The surface that this binder covers is made of a short helical stretch bearing isoleucine, serine, lysine and methionine side chains, part of another helix, and neighbouring loops that carry arginines. It belongs to subunit IIB of a PTS mannose/fructose/sorbose transporter from Bacillota.

The target sequence is: MIKMFRIDERLIHGQIAIKWSRHTGVDHIVVGNDAAANSPIIQKSLKMAAPAGIKTAIRGVDDAIALLNDPRCESMKILMLVNSPEDAERVVAAVSGIPYINIGNYGRIAPEKPGMPRKRYGNNIYCDEVEVESFKHLIATGLKCIYQTTPEEPAEDITNLFK

The starting design is a helical minibinder of 84 residues: QKITFDELYDKVLRLFVAAEKNPENFKEYFKEVQKLFKEFFGNFPIDPKDYEEYKEDLKELFKLRDYLFAKYYFGEEKAEKVLQ

Structure prediction before any mutation:
Amino acid sequence: MIKMFRIDERLIHGQIAIKWSRHTGVDHIVVGNDAAANSPIIQKSLKMAAPAGIKTAIRGVDDAIALLNDPRCESMKILMLVNSPEDAERVVAAVSGIPYINIGNYGRIAPEKPGMPRKRYGNNIYCDEVEVESFKHLIATGLKCIYQTTPEEPAEDITNLFK
Amino acid sequence: QKITFDELYDKVLRLFVAAEKNPENFKEYFKEVQKLFKEFFGNFPIDPKDYEEYKEDLKELFKLRDYLFAKYYFGEEKAEKVLQ
Repeated sequence: MIKMFRIDERLIHGQIAIKWSRHTGVDHIVVGNDAAANSPIIQKSLKMAAPAGIKTAIRGVDDAIALLNDPRCESMKILMLVNSPEDAERVVAAVSGIPYINIGNYGRIAPEKPGMPRKRYGNNIYCDEVEVESFKHLIATGLKCIYQTTPEEPAEDITNLFK
Repeated sequence: QKITFDELYDKVLRLFVAAEKNPENFKEYFKEVQKLFKEFFGNFPIDPKDYEEYKEDLKELFKLRDYLFAKYYFGEEKAEKVLQ
């Protein structure tokens, strides 16, 4: 069972992962990220950041989807993490039972691509136009899209953020 | 201008990935990592307030740095002990 699906630019980091794991009561973290799946050093970074006592799987996005659709995961309490709205679209399109989409701080330090300016939306979401379209597609799925950095911070519905 | 800690973290991690993928260029990447740390920290001690805010991420970066150093010079078995 997916307890939470979160877009976090840094995937697993600092006290954020501990706070959300404690809040949701998960026993598993699944990271869907193609770059991480192909980098032992990124995998070591994420495993070091993962909360103690929580089993962490780091997979490419398609392999994470396959894992989430495995019937053996029905008894697991899962925090699903991706680092982009584009990868979130891939997950949402292929996985059922997602309760809503949680979004952390996003895009502030991402490098600007030539001809692709980055704009600030709301508190701490920065996007180029491609990322904006990906977020719009997520909103169009009908799943609630909630910006919330930590469980203690106010939850903000982003339905109208990109209009 | 002085880079933010988040910019430092991102740049250093990218250099670690590059060093992992291109070990023939390890020394060049590692020199750039050391340069970035030197630029960020300057010649003075870190403000205790700033350190407290970023200390877990710094600890991670230093462990990864030491892991890559040990792997390059002493091999995988020694490097894995750095992470323990």

All structures and changes in binding described here come from computation, and none has been measured. Each variant is made from the running best, initially the starting design, and is compared with it.

The first substitution is D10A, in helix 1 of the binder, where the aspartate rests against I109 in a target loop. The change is predicted to be advantageous. Alanine keeps that contact, and binder R14 gains a hydrogen bond to the backbone of I109. A small nonpolar group probably suits the isoleucine better than a carboxylate does, and removing the charge may free R14 to reach the target. D10A is carried forward.

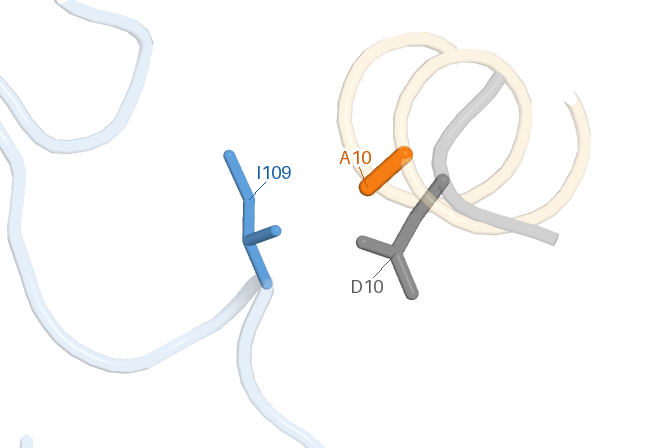
D10A beside target I109, with the old side chain gray, the new one orange and the target blue, as in all the close-ups. Dashes in these pictures mark polar contacts in a single prediction; some don't hold up in repeat predictions, and the text doesn't count them.

In binder helix 3, D57M replaces an aspartate that forms a salt bridge with target R10. This variant is expected to reduce affinity and is set aside. Methionine finds no lasting partner, and other binder contacts lapse: A10 with target I109, R14 with target P111, and the hydrogen bond from E60 to target S45. The charge pair seems to help position the binder as a whole.

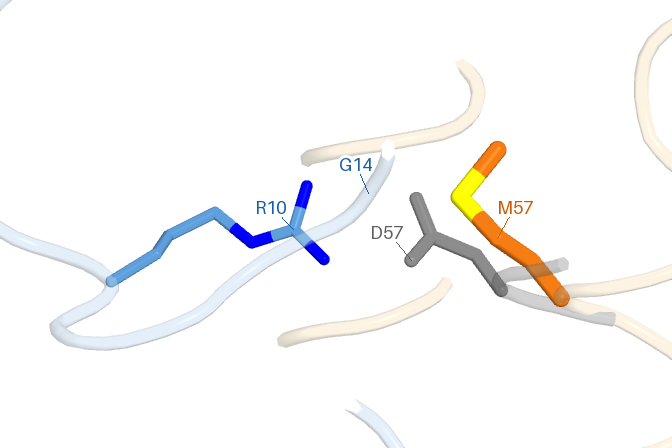
D57M, shown with target R10 and G14.

Binder E80, in helix 4, pairs with the charge of target K44, and E80W puts a tryptophan there. The substitution is predicted to be severely damaging and is not kept. The indole lies against the lysine, but this contact apparently makes a poor replacement for a salt bridge.

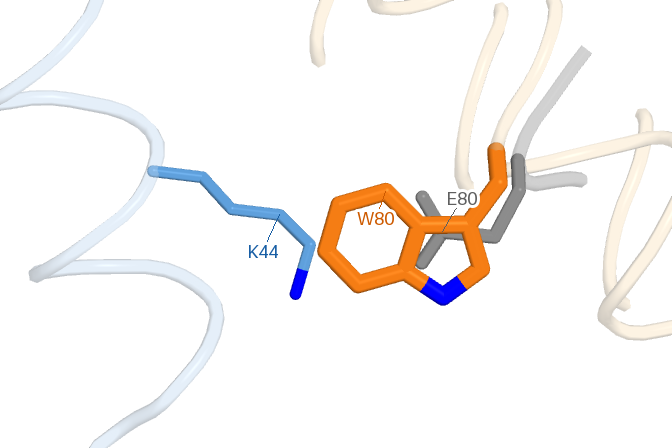
E80W next to target K44.

E53M alters a helix 3 glutamate that has no persistent contact with the target. It is predicted to be tolerated, with no clear gain, so the running best stands. The methionine is just as unengaged, which probably explains the indifference.

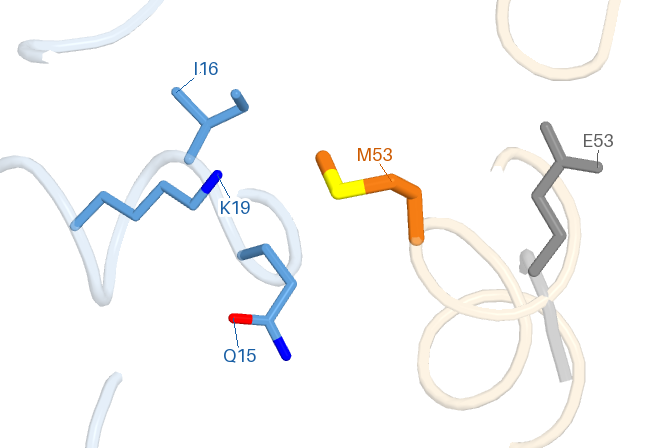
E53M near target Q15, I16 and K19, with the old binder superimposed on the new pose.

Further along helix 3, L68E changes a leucine that leans on target I41. The variant is predicted to diminish binding and is dropped. Glutamate still meets I41, but the helix's other contacts shift. Binder E56 reaches target Q15, binder D57 bonds to the backbone of target G14, and binder E60 leaves target S45 for A49. Binder R14 also parts from target P111. The likely cost is a charge held against a hydrophobic side chain, which the new contacts do not repay.

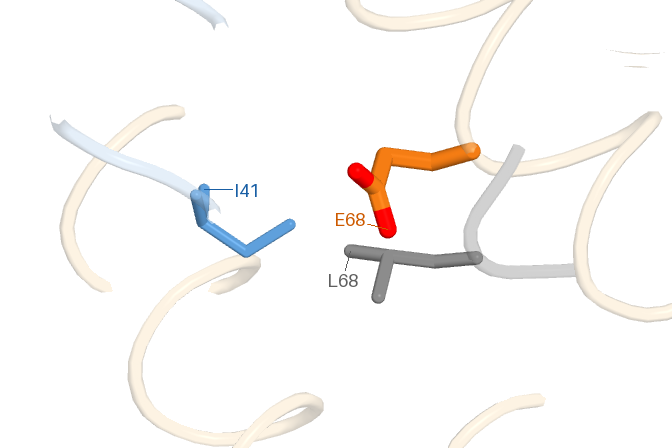
L68E beside target I41.

G42K adds a lysine side chain in binder helix 2, where the glycine has no regular target partner. Affinity is expected to stay about the same, and the glycine is retained. Lysine makes no stable contact either. Binder E60 loses its hold on target S45 without an evident penalty, which suggests that this interaction is worth little.

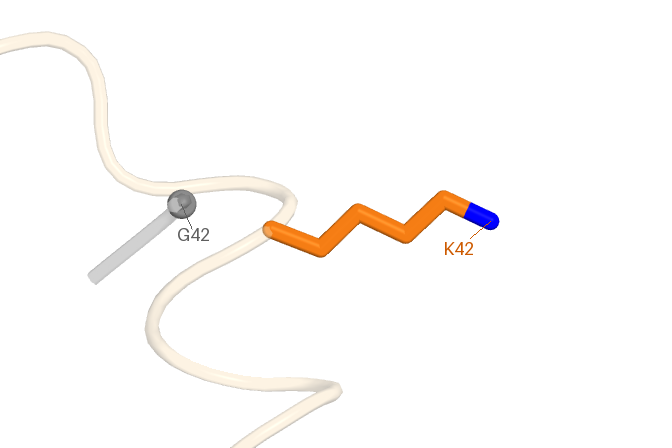
G42K, with no target residue near enough to draw.

A10E places a glutamate where the alanine of the running best touches target I109. This is predicted to be damaging, so alanine stays. Glutamate also touches I109, but the hydrogen bond from binder R14 to that residue's backbone disappears. Both acids tried here lack this bond, which supports the inference that a carboxylate one helical turn from R14 draws it away from the target.

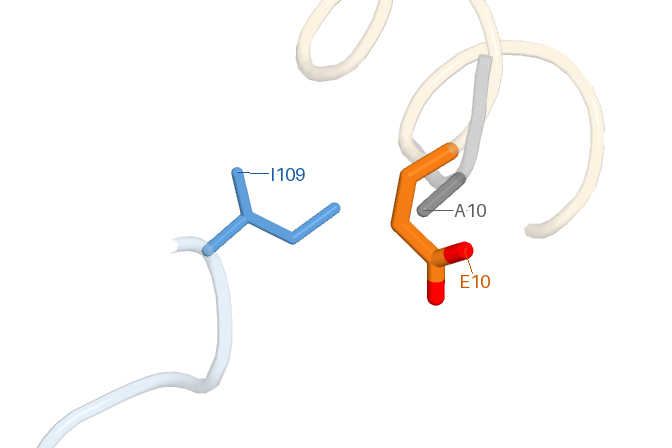
A10E beside target I109.

Binder Y9 lies against target R10 and, in the running best, hydrogen-bonds to target S45. Y9F, which removes its hydroxyl, is expected to enhance affinity. The ring stays on R10, while the bond to S45 goes, as does one from binder E20 to the backbone of target I41. These losses do not explain the gain, though the hydroxyl may cost more to strip of water than its bond returns. Y9F joins the running best.

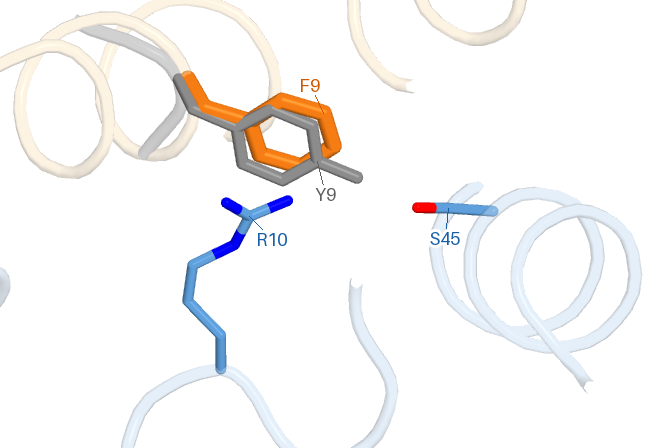
Y9F, shown with target R10 and S45.

E7S shortens a helix 1 glutamate that only grazes target R108. The substitution is predicted to diminish binding and is not adopted. Serine forms a hydrogen bond to the backbone of R108, and binder E20 recovers its bond to target I41, but binder D6 loses contact with target I109. That loss may contribute, although the contacts give no clear cause.

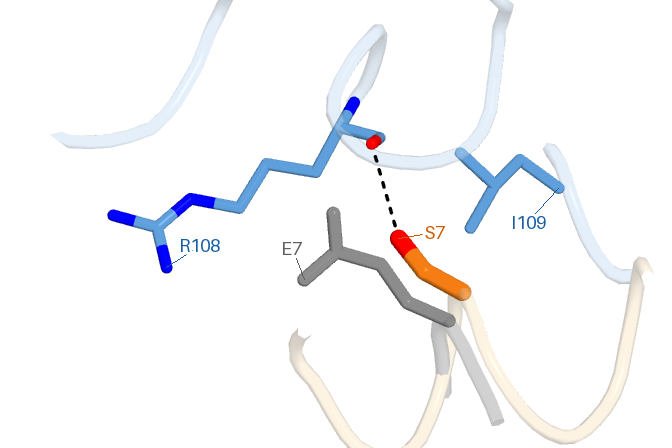
E7S near target R108 and I109.

The ring of binder Y67, in helix 3, lies across target I41 and K44, and Y67E exchanges it for a carboxylate. This is expected to reduce affinity sharply, and the tyrosine is kept. Glutamate forms a salt bridge with K44 but gives up I41. Binder L83 also comes away from K44, while binder F16 settles against I41. The broad aromatic surface appears to be worth much more here than another charge pair.

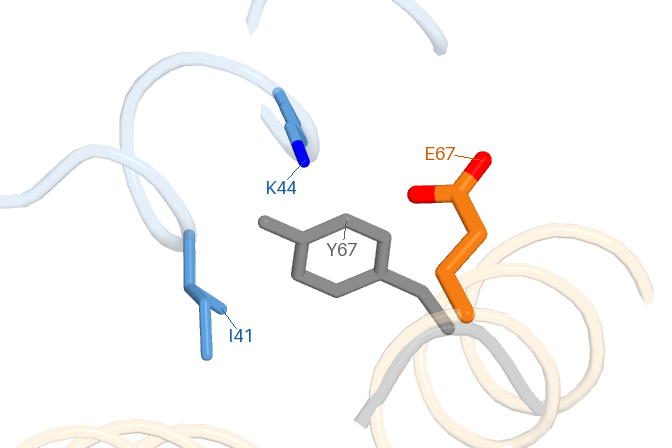
Y67E, shown with target I41 and K44.

E60N puts a shorter, neutral amide in place of the binder glutamate that hydrogen-bonds to target S45 and touches both S45 and M48. The variant is predicted to boost binding. Asparagine stays against M48 and bonds to its backbone. Binder E20 and D57 gain bonds to the backbones of target I41 and G14, respectively, although binder D6 slips off target I109. The smaller residue may let the binder seat more snugly. E60N is carried forward with D10A and Y9F.

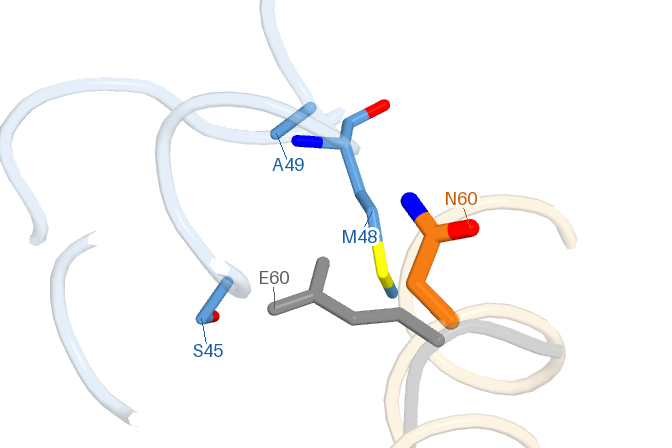
E60N among target S45, M48 and A49.

In helix 1, V17L enlarges a valine that nestles against target I41 and I42. It is predicted to be highly damaging and is discarded. Leucine loses both isoleucines and merely brushes target S39, and a new contact between binder L83 and target M48 does not compensate. Since both side chains are hydrophobic, shape is the likely issue: the compact valine fits where the longer leucine does not.

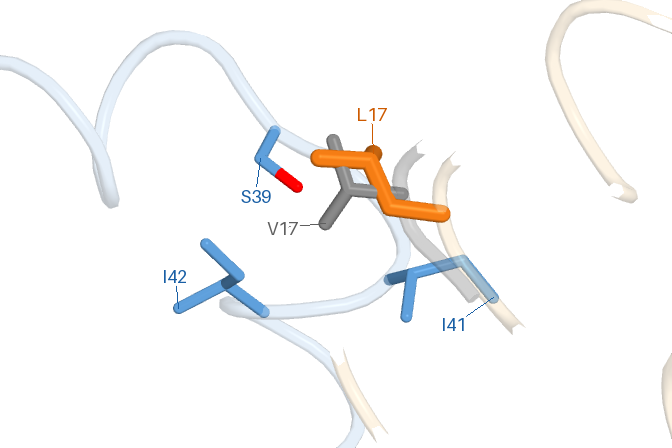
V17L, shown with target S39, I41 and I42.

One turn along, E20V replaces the binder glutamate that rests on target I41 and hydrogen-bonds to its backbone. The change is predicted to diminish binding greatly, and the running best is unchanged. The variant cannot be placed reliably on the target, so its contacts are unknown. A valine side chain cannot accept hydrogen bonds, and the glutamate plausibly serves as a polar anchor at the start of the target helix.

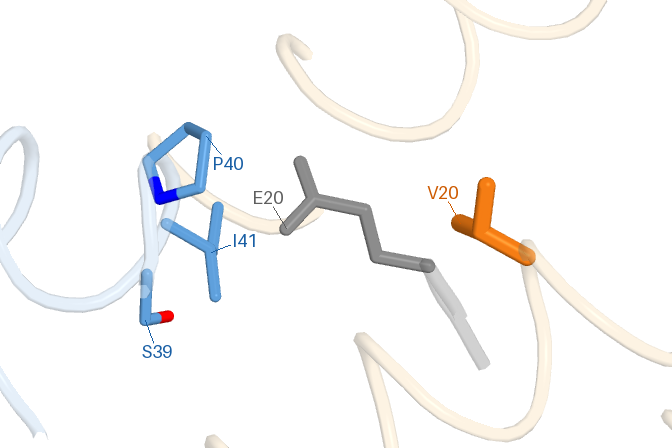
E20V near target S39, P40 and I41, with the variant superimposed on the earlier design's pose.

L83G removes a helix 4 side chain that lies along target K44. The substitution is predicted to be tolerated but brings no advantage, so leucine remains. Glycine makes only a glancing contact with target M48. The leucine's packing, so near the end of the binder, seems to contribute little.

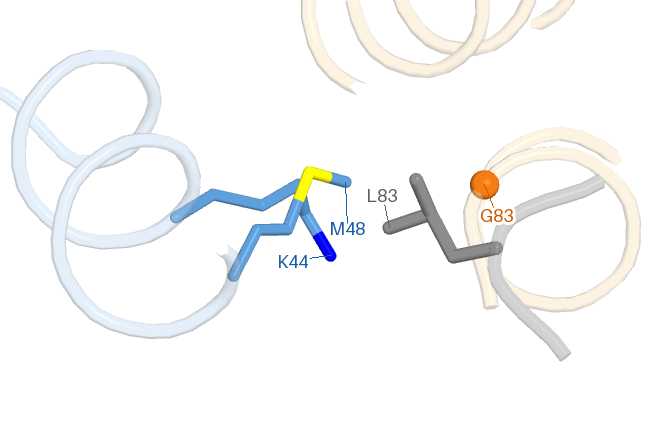
L83G near target K44 and M48.

The next variant combines E7Q and E53M, at binder glutamates that now lightly touch target R108 and Q15, respectively. Together they are expected to enhance affinity, and both enter the running best. Glutamine hydrogen-bonds to the backbone of R108, and methionine lies against Q15. Neither can be credited alone, because the neutral result for E53M comes from an earlier design in which the methionine has no steady partner. Nor is the bond to R108 a sufficient explanation, since serine at position 7 also makes it and fares worse.

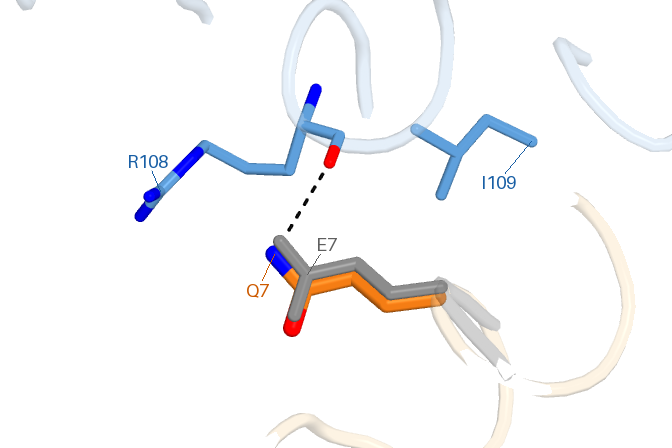
E7Q beside target R108 and I109.

P45R changes a proline in a binder loop that has no sustained contact with the target. Binding is predicted to be essentially unaltered, and the proline stays. Arginine also finds no partner, as might be expected outside the interface.

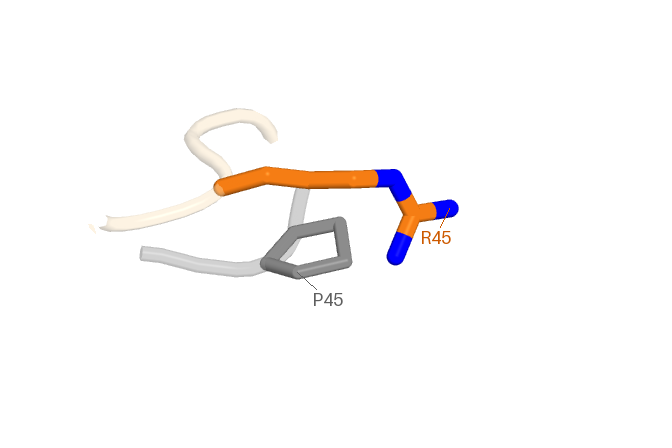
P45R, with no target residue within drawing range.

F16Y and L64N are made together. Binder F16 skims target I41, while binder L64 sits among target I41, S45 and M48. The pair is expected to reduce affinity substantially and is rejected. Tyrosine remains at the fringe of I41, and asparagine makes only faint contact with target I41, K44, S45 and M48. Binder N60 gains packing and hydrogen bonds with S45, but binder E20 loses its contact with target P40 and its bonds to target S39 and the I41 backbone. Loss of the leucine's hydrophobic bulk is a plausible cause, although the substitutions are not tested separately.

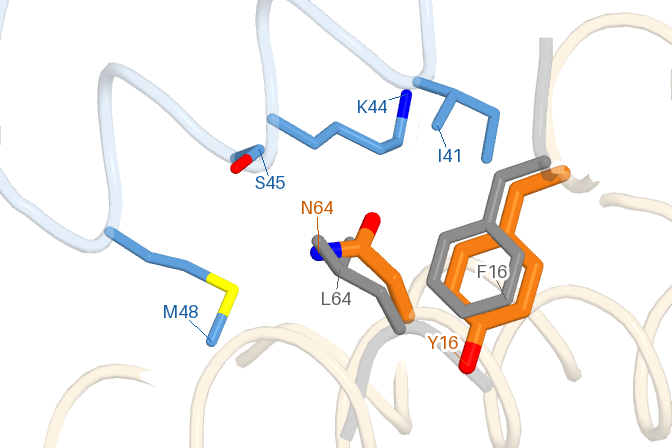
L64N and F16Y, shown with target I41, K44, S45 and M48.

The best design overall carries E7Q, Y9F, D10A, E53M and E60N. Its interface is modelled with confidence, and it is predicted to bind far better than the starting design.

Its sequence is: QKITFDQLFAKVLRLFVAAEKNPENFKEYFKEVQKLFKEFFGNFPIDPKDYEMYKEDLKNLFKLRDYLFAKYYFGEEKAEKVLQ

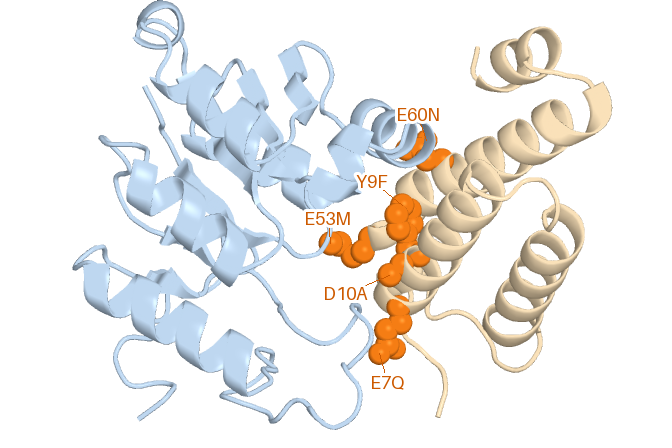
The final complex, with the target pale blue, the binder pale orange and the side chains that differ from the start as orange spheres.

Against this target, the predictions favor close hydrophobic cover of I41, I42 and M48. The binder supplies it with a compact valine at position 17, an aromatic ring at 67 and a leucine at 68, and probably needs the leucine at 64 as well. Around this patch, the favored anchors are acidic: binder D57 for target R10, binder E80 for target K44, and binder E20 for target S39 and the I41 backbone. Elsewhere the predictions prefer uncharged binder residues, with alanine at 10 beside target I109, phenylalanine at 9 against target R10, asparagine at 60 by target M48, and glutamine at 7 together with methionine at 53.

Binder positions 42, 45 and 83 are indifferent to the substitutions tried. The predictions argue against acids at 10, 67 or 68, serine at 7, the longer leucine at 17, and hydrophobic replacements for the acidic anchors. They also caution against accepting a new hydrogen bond or salt bridge at the expense of nonpolar packing on target I41.